Researcher: A lysine on a long, partly hydrophobic helix marks this site on a CopG family transcriptional regulator from Sphingomonadales.

The target sequence is: MGQGYKTSQGQDAAGVGFPRQVSIDISEHFFRLTTESVRLRSNETHSYQTLATLVNARAASAAAMDHDSDVLRSHLDKIPTEGGIRIKLRVTASSAENLSEAQHILARQLGQGMSAGDMLSLLLFDYIVEQKAKAVVAKLREQGLDLPPAKPAGKIASDSQQTSPSVPMA

The starting minibinder, of 86 residues, is: MKKLKKKLNEKIRIESVTETDEGDLLIKLIVEVNGKEYDVTFYEPEDEVFLLPPLLLKLKKILGAKELELPDEDELYKPLENLKWK

The two are predicted to dock like this:
Amino acid sequence: MGQGYKTSQGQDAAGVGFPRQVSIDISEHFFRLTTESVRLRSNETHSYQTLATLVNARAASAAAMDHDSDVLRSHLDKIPTEGGIRIKLRVTASSAENLSEAQHILARQLGQGMSAGDMLSLLLFDYIVEQKAKAVVAKLREQGLDLPPAKPAGKIASDSQQTSPSVPMA
Amino acid sequence: MKKLKKKLNEKIRIESVTETDEGDLLIKLIVEVNGKEYDVTFYEPEDEVFLLPPLLLKLKKILGAKELELPDEDELYKPLENLKWK
Repeated sequence: MGQGYKTSQGQDAAGVGFPRQVSIDISEHFFRLTTESVRLRSNETHSYQTLATLVNARAASAAAMDHDSDVLRSHLDKIPTEGGIRIKLRVTASSAENLSEAQHILARQLGQGMSAGDMLSLLLFDYIVEQKAKAVVAKLREQGLDLPPAKPAGKIASDSQQTSPSVPMA
Repeated sequence: MKKLKKKLNEKIRIESVTETDEGDLLIKLIVEVNGKEYDVTFYEPEDEVFLLPPLLLKLKKILGAKELELPDEDELYKPLENLKWK
């Protein structure tokens, strides 16, 4: 017996975590953010990505996203989470744990409850803003701007990590 | 001026937002560092205009800018207020 999304017994609303299997009905505007995020991630990695692979790549740093509370609230207000488009994804156990922690931290920061959909929306918002900022910074560097060192935002996996036995010349 | 400040305050502002025939927004930013202006242009989908203030705030942090001129949100958000995304 039990429910399809049965929560742990004895948990309050703050104990409602991010599930490993997500099935939610989202707005069209939110759906467009999911596709934009996947586009940006695919271009960043030069490999076809899914919403799940993006979420798994970002989950560990989600709690540390660096935005003012008013900015995060404004995002959730301007882009409704709930709507008529069903999405489904499966994340790793470690991602679900990390996102559950982030969800709790952000709910306290914002002073409001946060659904798994809201957590996902903020995760994608943070990623998109970061990617767009990187693009602007890259253009500034092309013009010769000597920028201060970026503060680390947490390390994510990169396909350029390995030491390559590359041919040095063409 | 009373003192020799670095007239070099890093500032960020949106100089223009222009709608293209395809419905994207052409955005021109001016970034001022050490008295020199840098001109950056890029396109955004119209439905992502809500991301411009957070983008500018993120850029302010990355660049270490002292000043940020945010766009007038009433001008920036007016078209999106008439659209309902379902």

How do they meet?

Modeller: The binder lays its first helix and third strand against the target helix bearing that lysine, K132. All structures and binding outcomes here are computed predictions, not measurements. Mutations are always in the binder, and their contact partners are the target's. Each round starts from the parent sequence, the best design so far.

Researcher: What does T41D/F50Y do?

Modeller: T41 has a backbone hydrogen bond with K139, and F50 rests against H29 and K78. The pair ranks about level with the parent sequence and is not kept. D41 preserves the bond, while Y50 trades H29 for H75 and I79, apparently an even exchange.

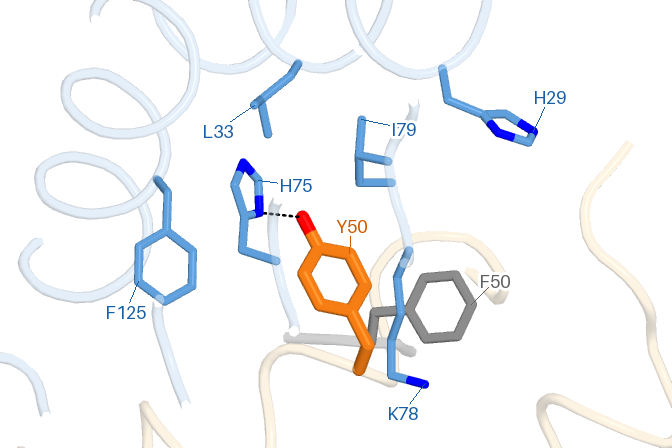
F50Y near target H29, H75, K78 and I79, with the old side chain gray, the new one orange and target residues blue. Each close-up shows one of several predicted models, with close polar atoms joined by dashes; a bond that most other predictions lack is treated as absent in the text.

Researcher: And L59I/A65L?

Modeller: L59 touches A133 and V136, while A65 has no steady partner. Predicted affinity increases, and both mutations are carried forward. I59 also reaches V137, so its branched shape may suit this hydrophobic patch. L65 stays off the target, though it could contribute through the binder's fold.

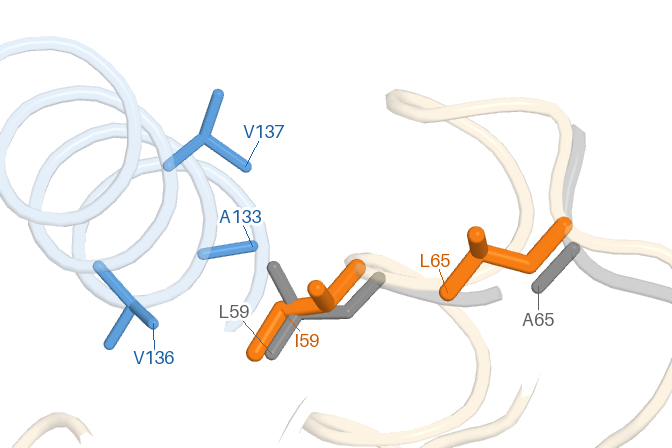
L59I/A65L with target A133, V136 and V137, the old binder overlaid on the new pose.

Researcher: What about E48Y/I59Y?

Modeller: E48 touches L33 and forms a salt bridge with K132, close to the like-charged E36. I59 covers A133, V136 and V137. By the model, this variant is far less likely to bind, and it is dropped. No reliable pose emerges to explain why. Tyrosine may be too large at either position.

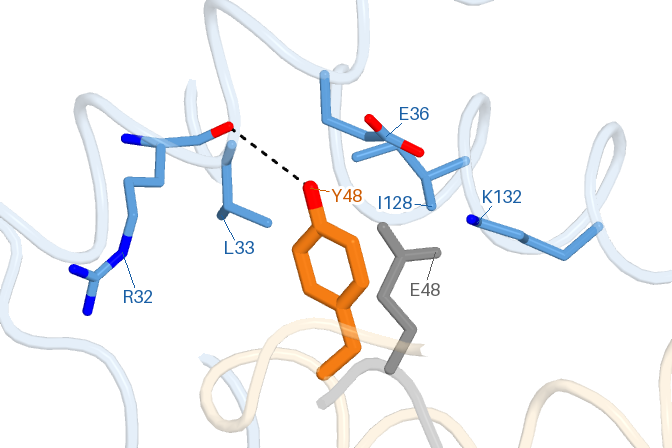
E48Y with target R32, L33, E36 and K132.

Researcher: How does T41S/L51F/I59L/I62L fare?

Modeller: T41 bonds to K139, L51 touches F125, and the isoleucines share A133 and V137. The ranking hardly moves, so the parent sequence stays. F51 adds L33, I128, V129 and K132, but L59 loses V137, and S41 and L62 only graze their partners. Gains and losses may cancel.

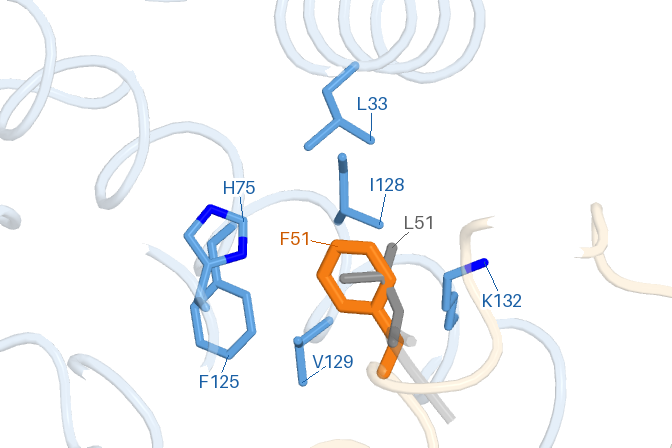
L51F among target L33, F125, I128, V129 and K132.

Researcher: What happens with E44A/E73M?

Modeller: Both glutamates form salt bridges, E44 with K132 and E73 with K78. Predicted affinity is essentially unchanged, and neither mutation is kept. The new residues have no steady target contact, suggesting those bridges add little, as is common when water competes for the charges.

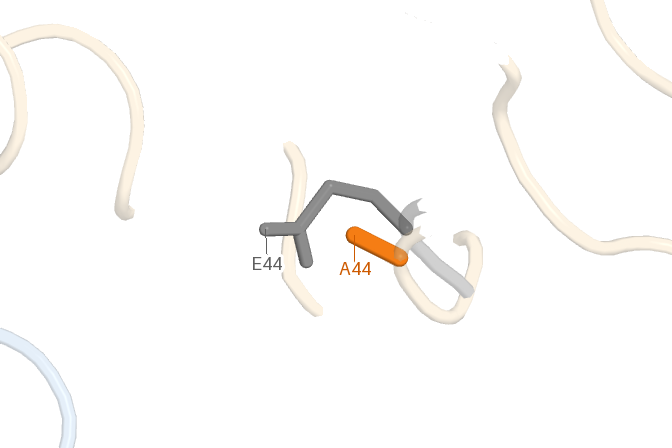
E44A, with the old binder overlaid on the new pose and no target residue near enough to draw.

Researcher: And I30L/V31E, in the second strand?

Modeller: I30 has no steady partner, while V31 leans on L140. This ranks far worse and is discarded. Neither new residue holds the target, the pose shifts, and the binder loses its links from E44 to K132 and from D47 to H29. A charge beside the hydrophobic L140 is the likely cause, although V31E is not tested alone.

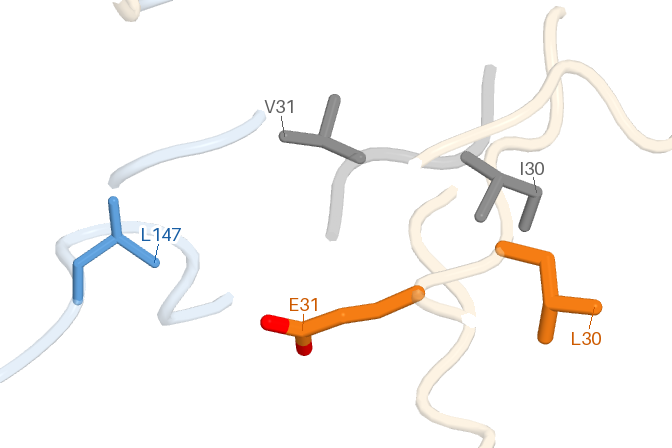
I30L/V31E with target L147, the old binder overlaid on the new pose.

Researcher: What comes of L29F/D47N/L55Y/K61L?

Modeller: L29 grazes V136, and L55 lies on K132 and A133. D47 has a backbone hydrogen bond with H29 and a salt bridge with R32, while K61 pairs with D66. The set is predicted to impair binding severely and is dropped. F29 meets V136, N47 touches R32, and Y55 trades A133 for V129, but L61 has no partner. Lost polar contacts or the tyrosine's bulk could be responsible.

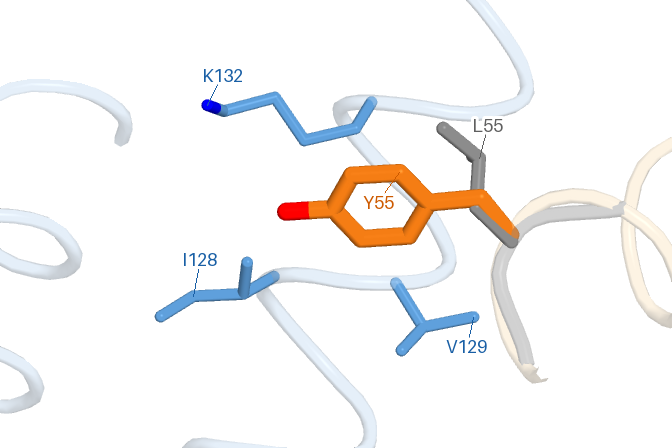
L55Y with target I128, V129 and K132, the old binder overlaid on the new pose.

Researcher: What about K61A/L63K?

Modeller: K61 has its bridge to D66, and L63 sits against V137 and L145. Predicted affinity decreases sharply, so the parent sequence stands. A61 loses D66, and K63 merely brushes P149. Lysine probably suits that hydrophobic spot poorly, but both rounds that remove K61 fare badly, so its bridge may matter too.

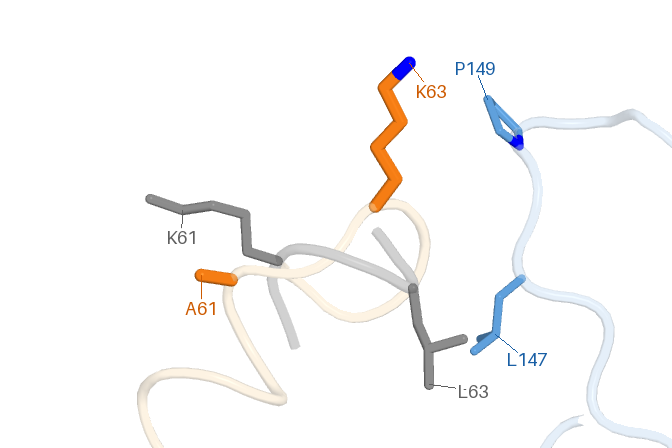
K61A/L63K with target L147 and P149, the old binder overlaid on the new pose.

Researcher: How does E37Q/Y38W/F42W/F50Y compare?

Modeller: E37 has no steady partner. Y38 touches G144 and L145, F42 touches V136, and F50 meets H29 and K78. The variant ranks about the same and is set aside. W38 adds Q143, W42 keeps V136, and Y50 hydrogen-bonds to H75. These positions seem to have room for larger aromatics without rewarding them.

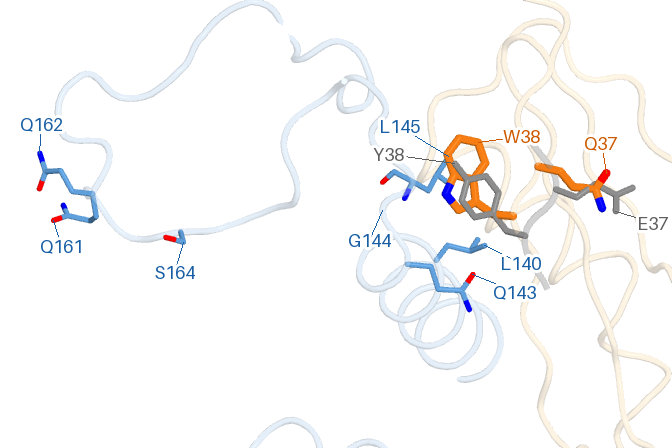
E37Q/Y38W with target L140, Q143, G144 and L145.

Researcher: And D47Y/K58F?

Modeller: D47 engages H29 and R32, while K58 lies across V129, E130 and A133. By the model, binding is about as likely as before, and neither is kept. Y47 spreads over H29, R32 and L33, and F58 adds H67. Losing the R32 salt bridge and the bond between binder T41 and K139 may offset the extra packing.

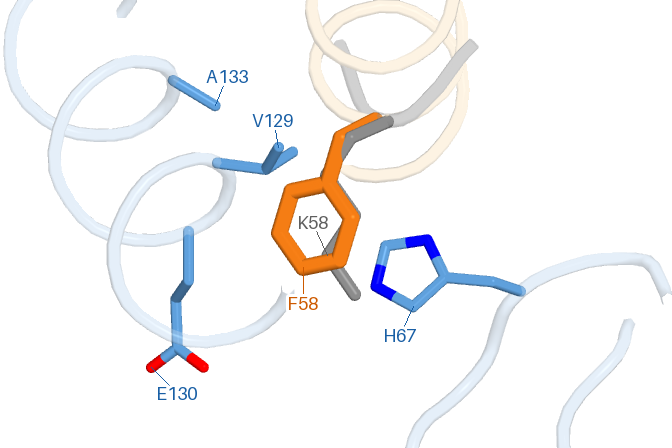
K58F with target H67, V129, E130 and A133.

Researcher: What does N34K/E48L give?

Modeller: N34 has no steady partner. E48 still touches L33 and bridges to K132, near E36. This pair is predicted to improve binding and joins the parent sequence. L48 nestles against R32, L33 and E36, and binder P45 now meets R32 and E36, while K34 only skims L147. Leucine plausibly relieves charge repulsion and adds packing with less bulk than tyrosine, though the mutations are not separated.

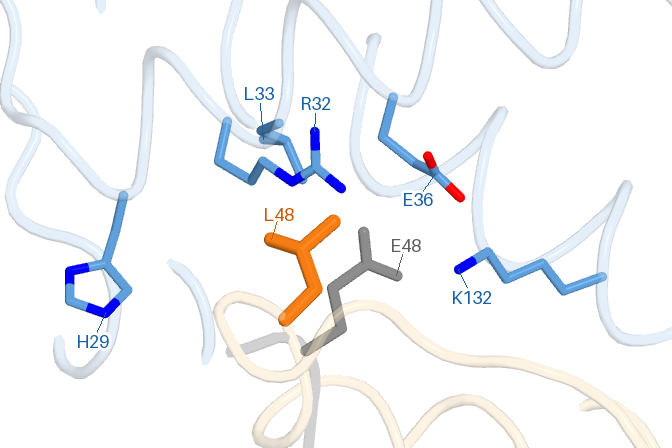
E48L among target H29, R32, L33, E36 and K132.

Researcher: What about E44Q/P45E/K58L/I62F?

Modeller: E44 pairs with K132, and P45 touches R32 and E36. K58 covers V129 and A133, and I62 covers A133, K134 and V137. Predicted affinity holds about steady, leaving the parent sequence in place. L58 adds E130 and F62 keeps the same partners, while Q44 loses the bridge and E45 brings a negative charge near E36. Small effects may balance.

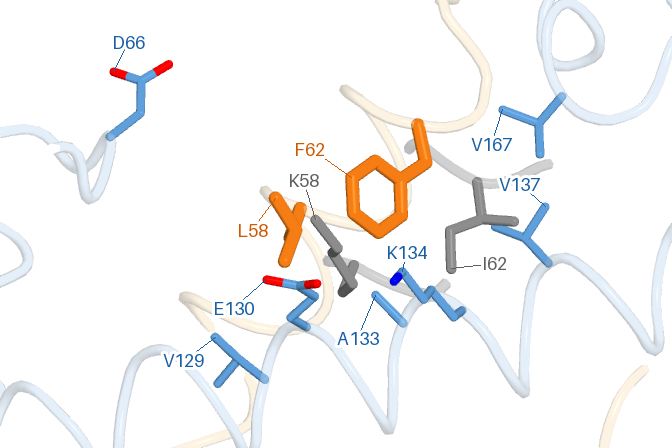
K58L/I62F along target V129, E130, A133, K134 and V137.

Researcher: And D39I/E44L/D47A/P54Y?

Modeller: D39 has a backbone hydrogen bond with Q143, E44 bridges to K132, D47 touches R32, and P54 touches F125. The variant ranks better, and all four are carried forward. I39, L44 and A47 keep those partners, minus the salt bridge. Y54 lies against V71 and F125 and hydrogen-bonds to S74. That makes tyrosine an appealing explanation, and replacing proline may also steady the helix, but the credit belongs to the set.

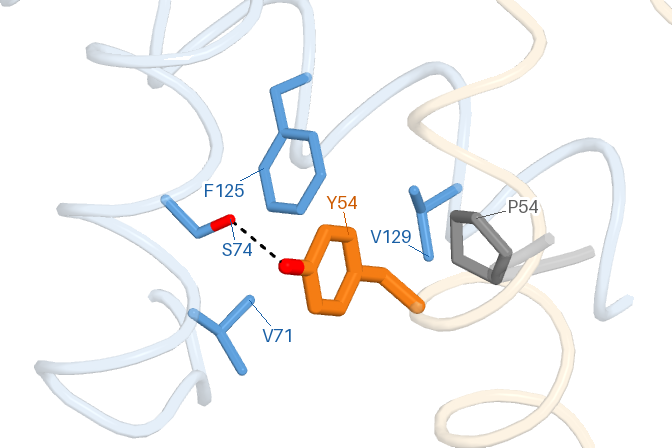
P54Y with target V71, S74, F125 and V129.

Researcher: How does V40F/F42A/L55D/L57K do?

Modeller: V40 touches V136, K139 and L140, and F42 shares V136. L55 covers V129, K132 and A133, while L57 has no steady partner. The model makes binding far less likely, and the set is dropped. The pose shifts, F40 trades L140 for A135, A42 loses contact, and D55 retains only K132. Stripping hydrophobic cover from the target helix and placing a charge there probably both hurt.

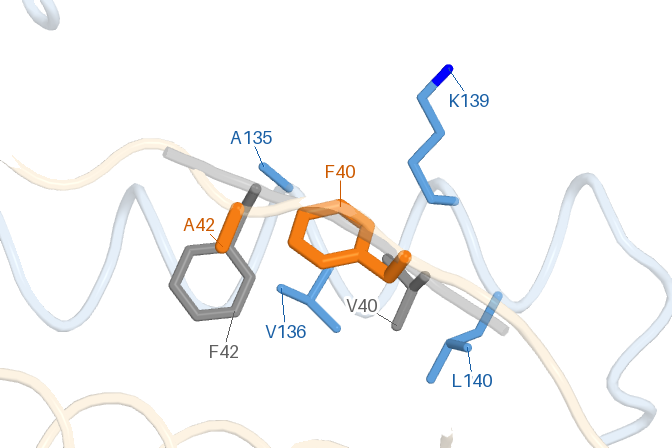
V40F/F42A with target A135, V136, K139 and L140.

Researcher: What happens with A47S/L55I?

Modeller: A47 touches R32, and L55 again covers V129, K132 and A133. There is no clear change in rank, so neither is kept. S47 brushes H29 and R32, and I55 holds V129 and K132, apparently enough for a conservative substitution.

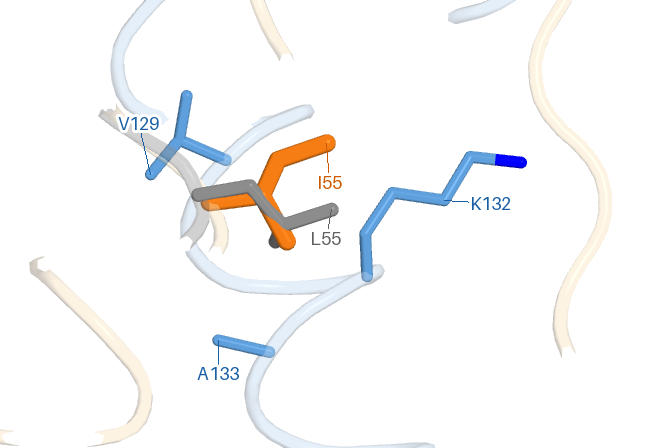
L55I with target V129, K132 and A133.

Researcher: And L4Y/Y38L/A47R/L55T?

Modeller: L4 has no steady partner, Y38 rests on L140, Q143 and L145, and A47 and L55 sit as before. Predicted affinity is much the same, and the parent sequence stays. L38 keeps L140 and L145, R47 gains a salt bridge with E28, and T55 touches only K132. The bridge may compensate, or position 55 may simply tolerate a small neutral residue.

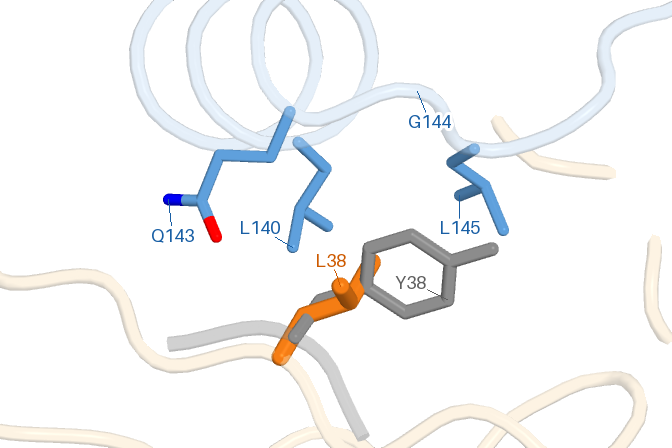
Y38L with target L140, Q143, G144 and L145.

Researcher: Which design is best overall?

Modeller: The one carrying N34K/D39I/E44L/D47A/E48L/P54Y/L59I/A65L. It ranks far better than the start, with a confidently predicted interface.

Its sequence is: MKKLKKKLNEKIRIESVTETDEGDLLIKLIVEVKGKEYIVTFYLPEALVFLLPYLLLKIKKILGLKELELPDEDELYKPLENLKWK

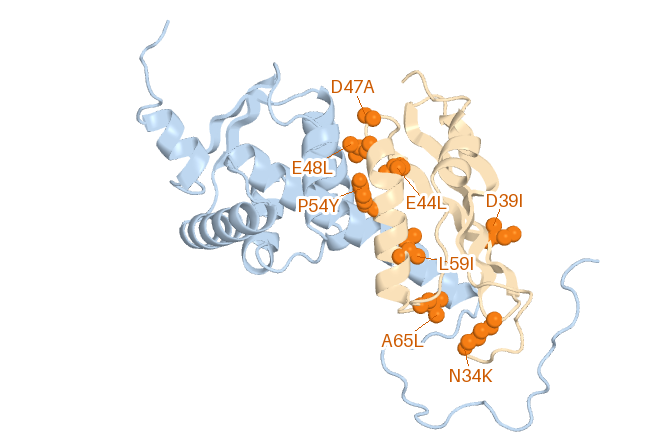
The whole final complex, with the target pale blue, the binder pale orange and side chains that differ from the start as orange spheres.

Researcher: So what does this target want from a binder?

Modeller: The predictions favor hydrophobic cover along the target from F125 to L147. The binder's helix supplies L51, L55, I59, I62 and L63, and its strands add V31, V33, Y38, V40 and F42. Backbone hydrogen bonds at binder positions 39, 41 and 43 hold the third strand against Q143, K139 and K132.

They also favor leucine over glutamate at binder position 48, beside target L33 and E36, and tyrosine at 54, reaching target V71, S74 and F125, although each arrives with other mutations. Binder position 47 accepts varied side chains, position 58 accepts hydrophobic ones, and the salt bridges from 44 and 73 look dispensable. Keeping binder K61 opposite target D66 is prudent.

The changes to avoid, all inferred from combined mutations, are charges at binder positions 31, 55 and 63, tyrosine at 48, 55 or 59, and enlarging V40 while removing the ring of F42.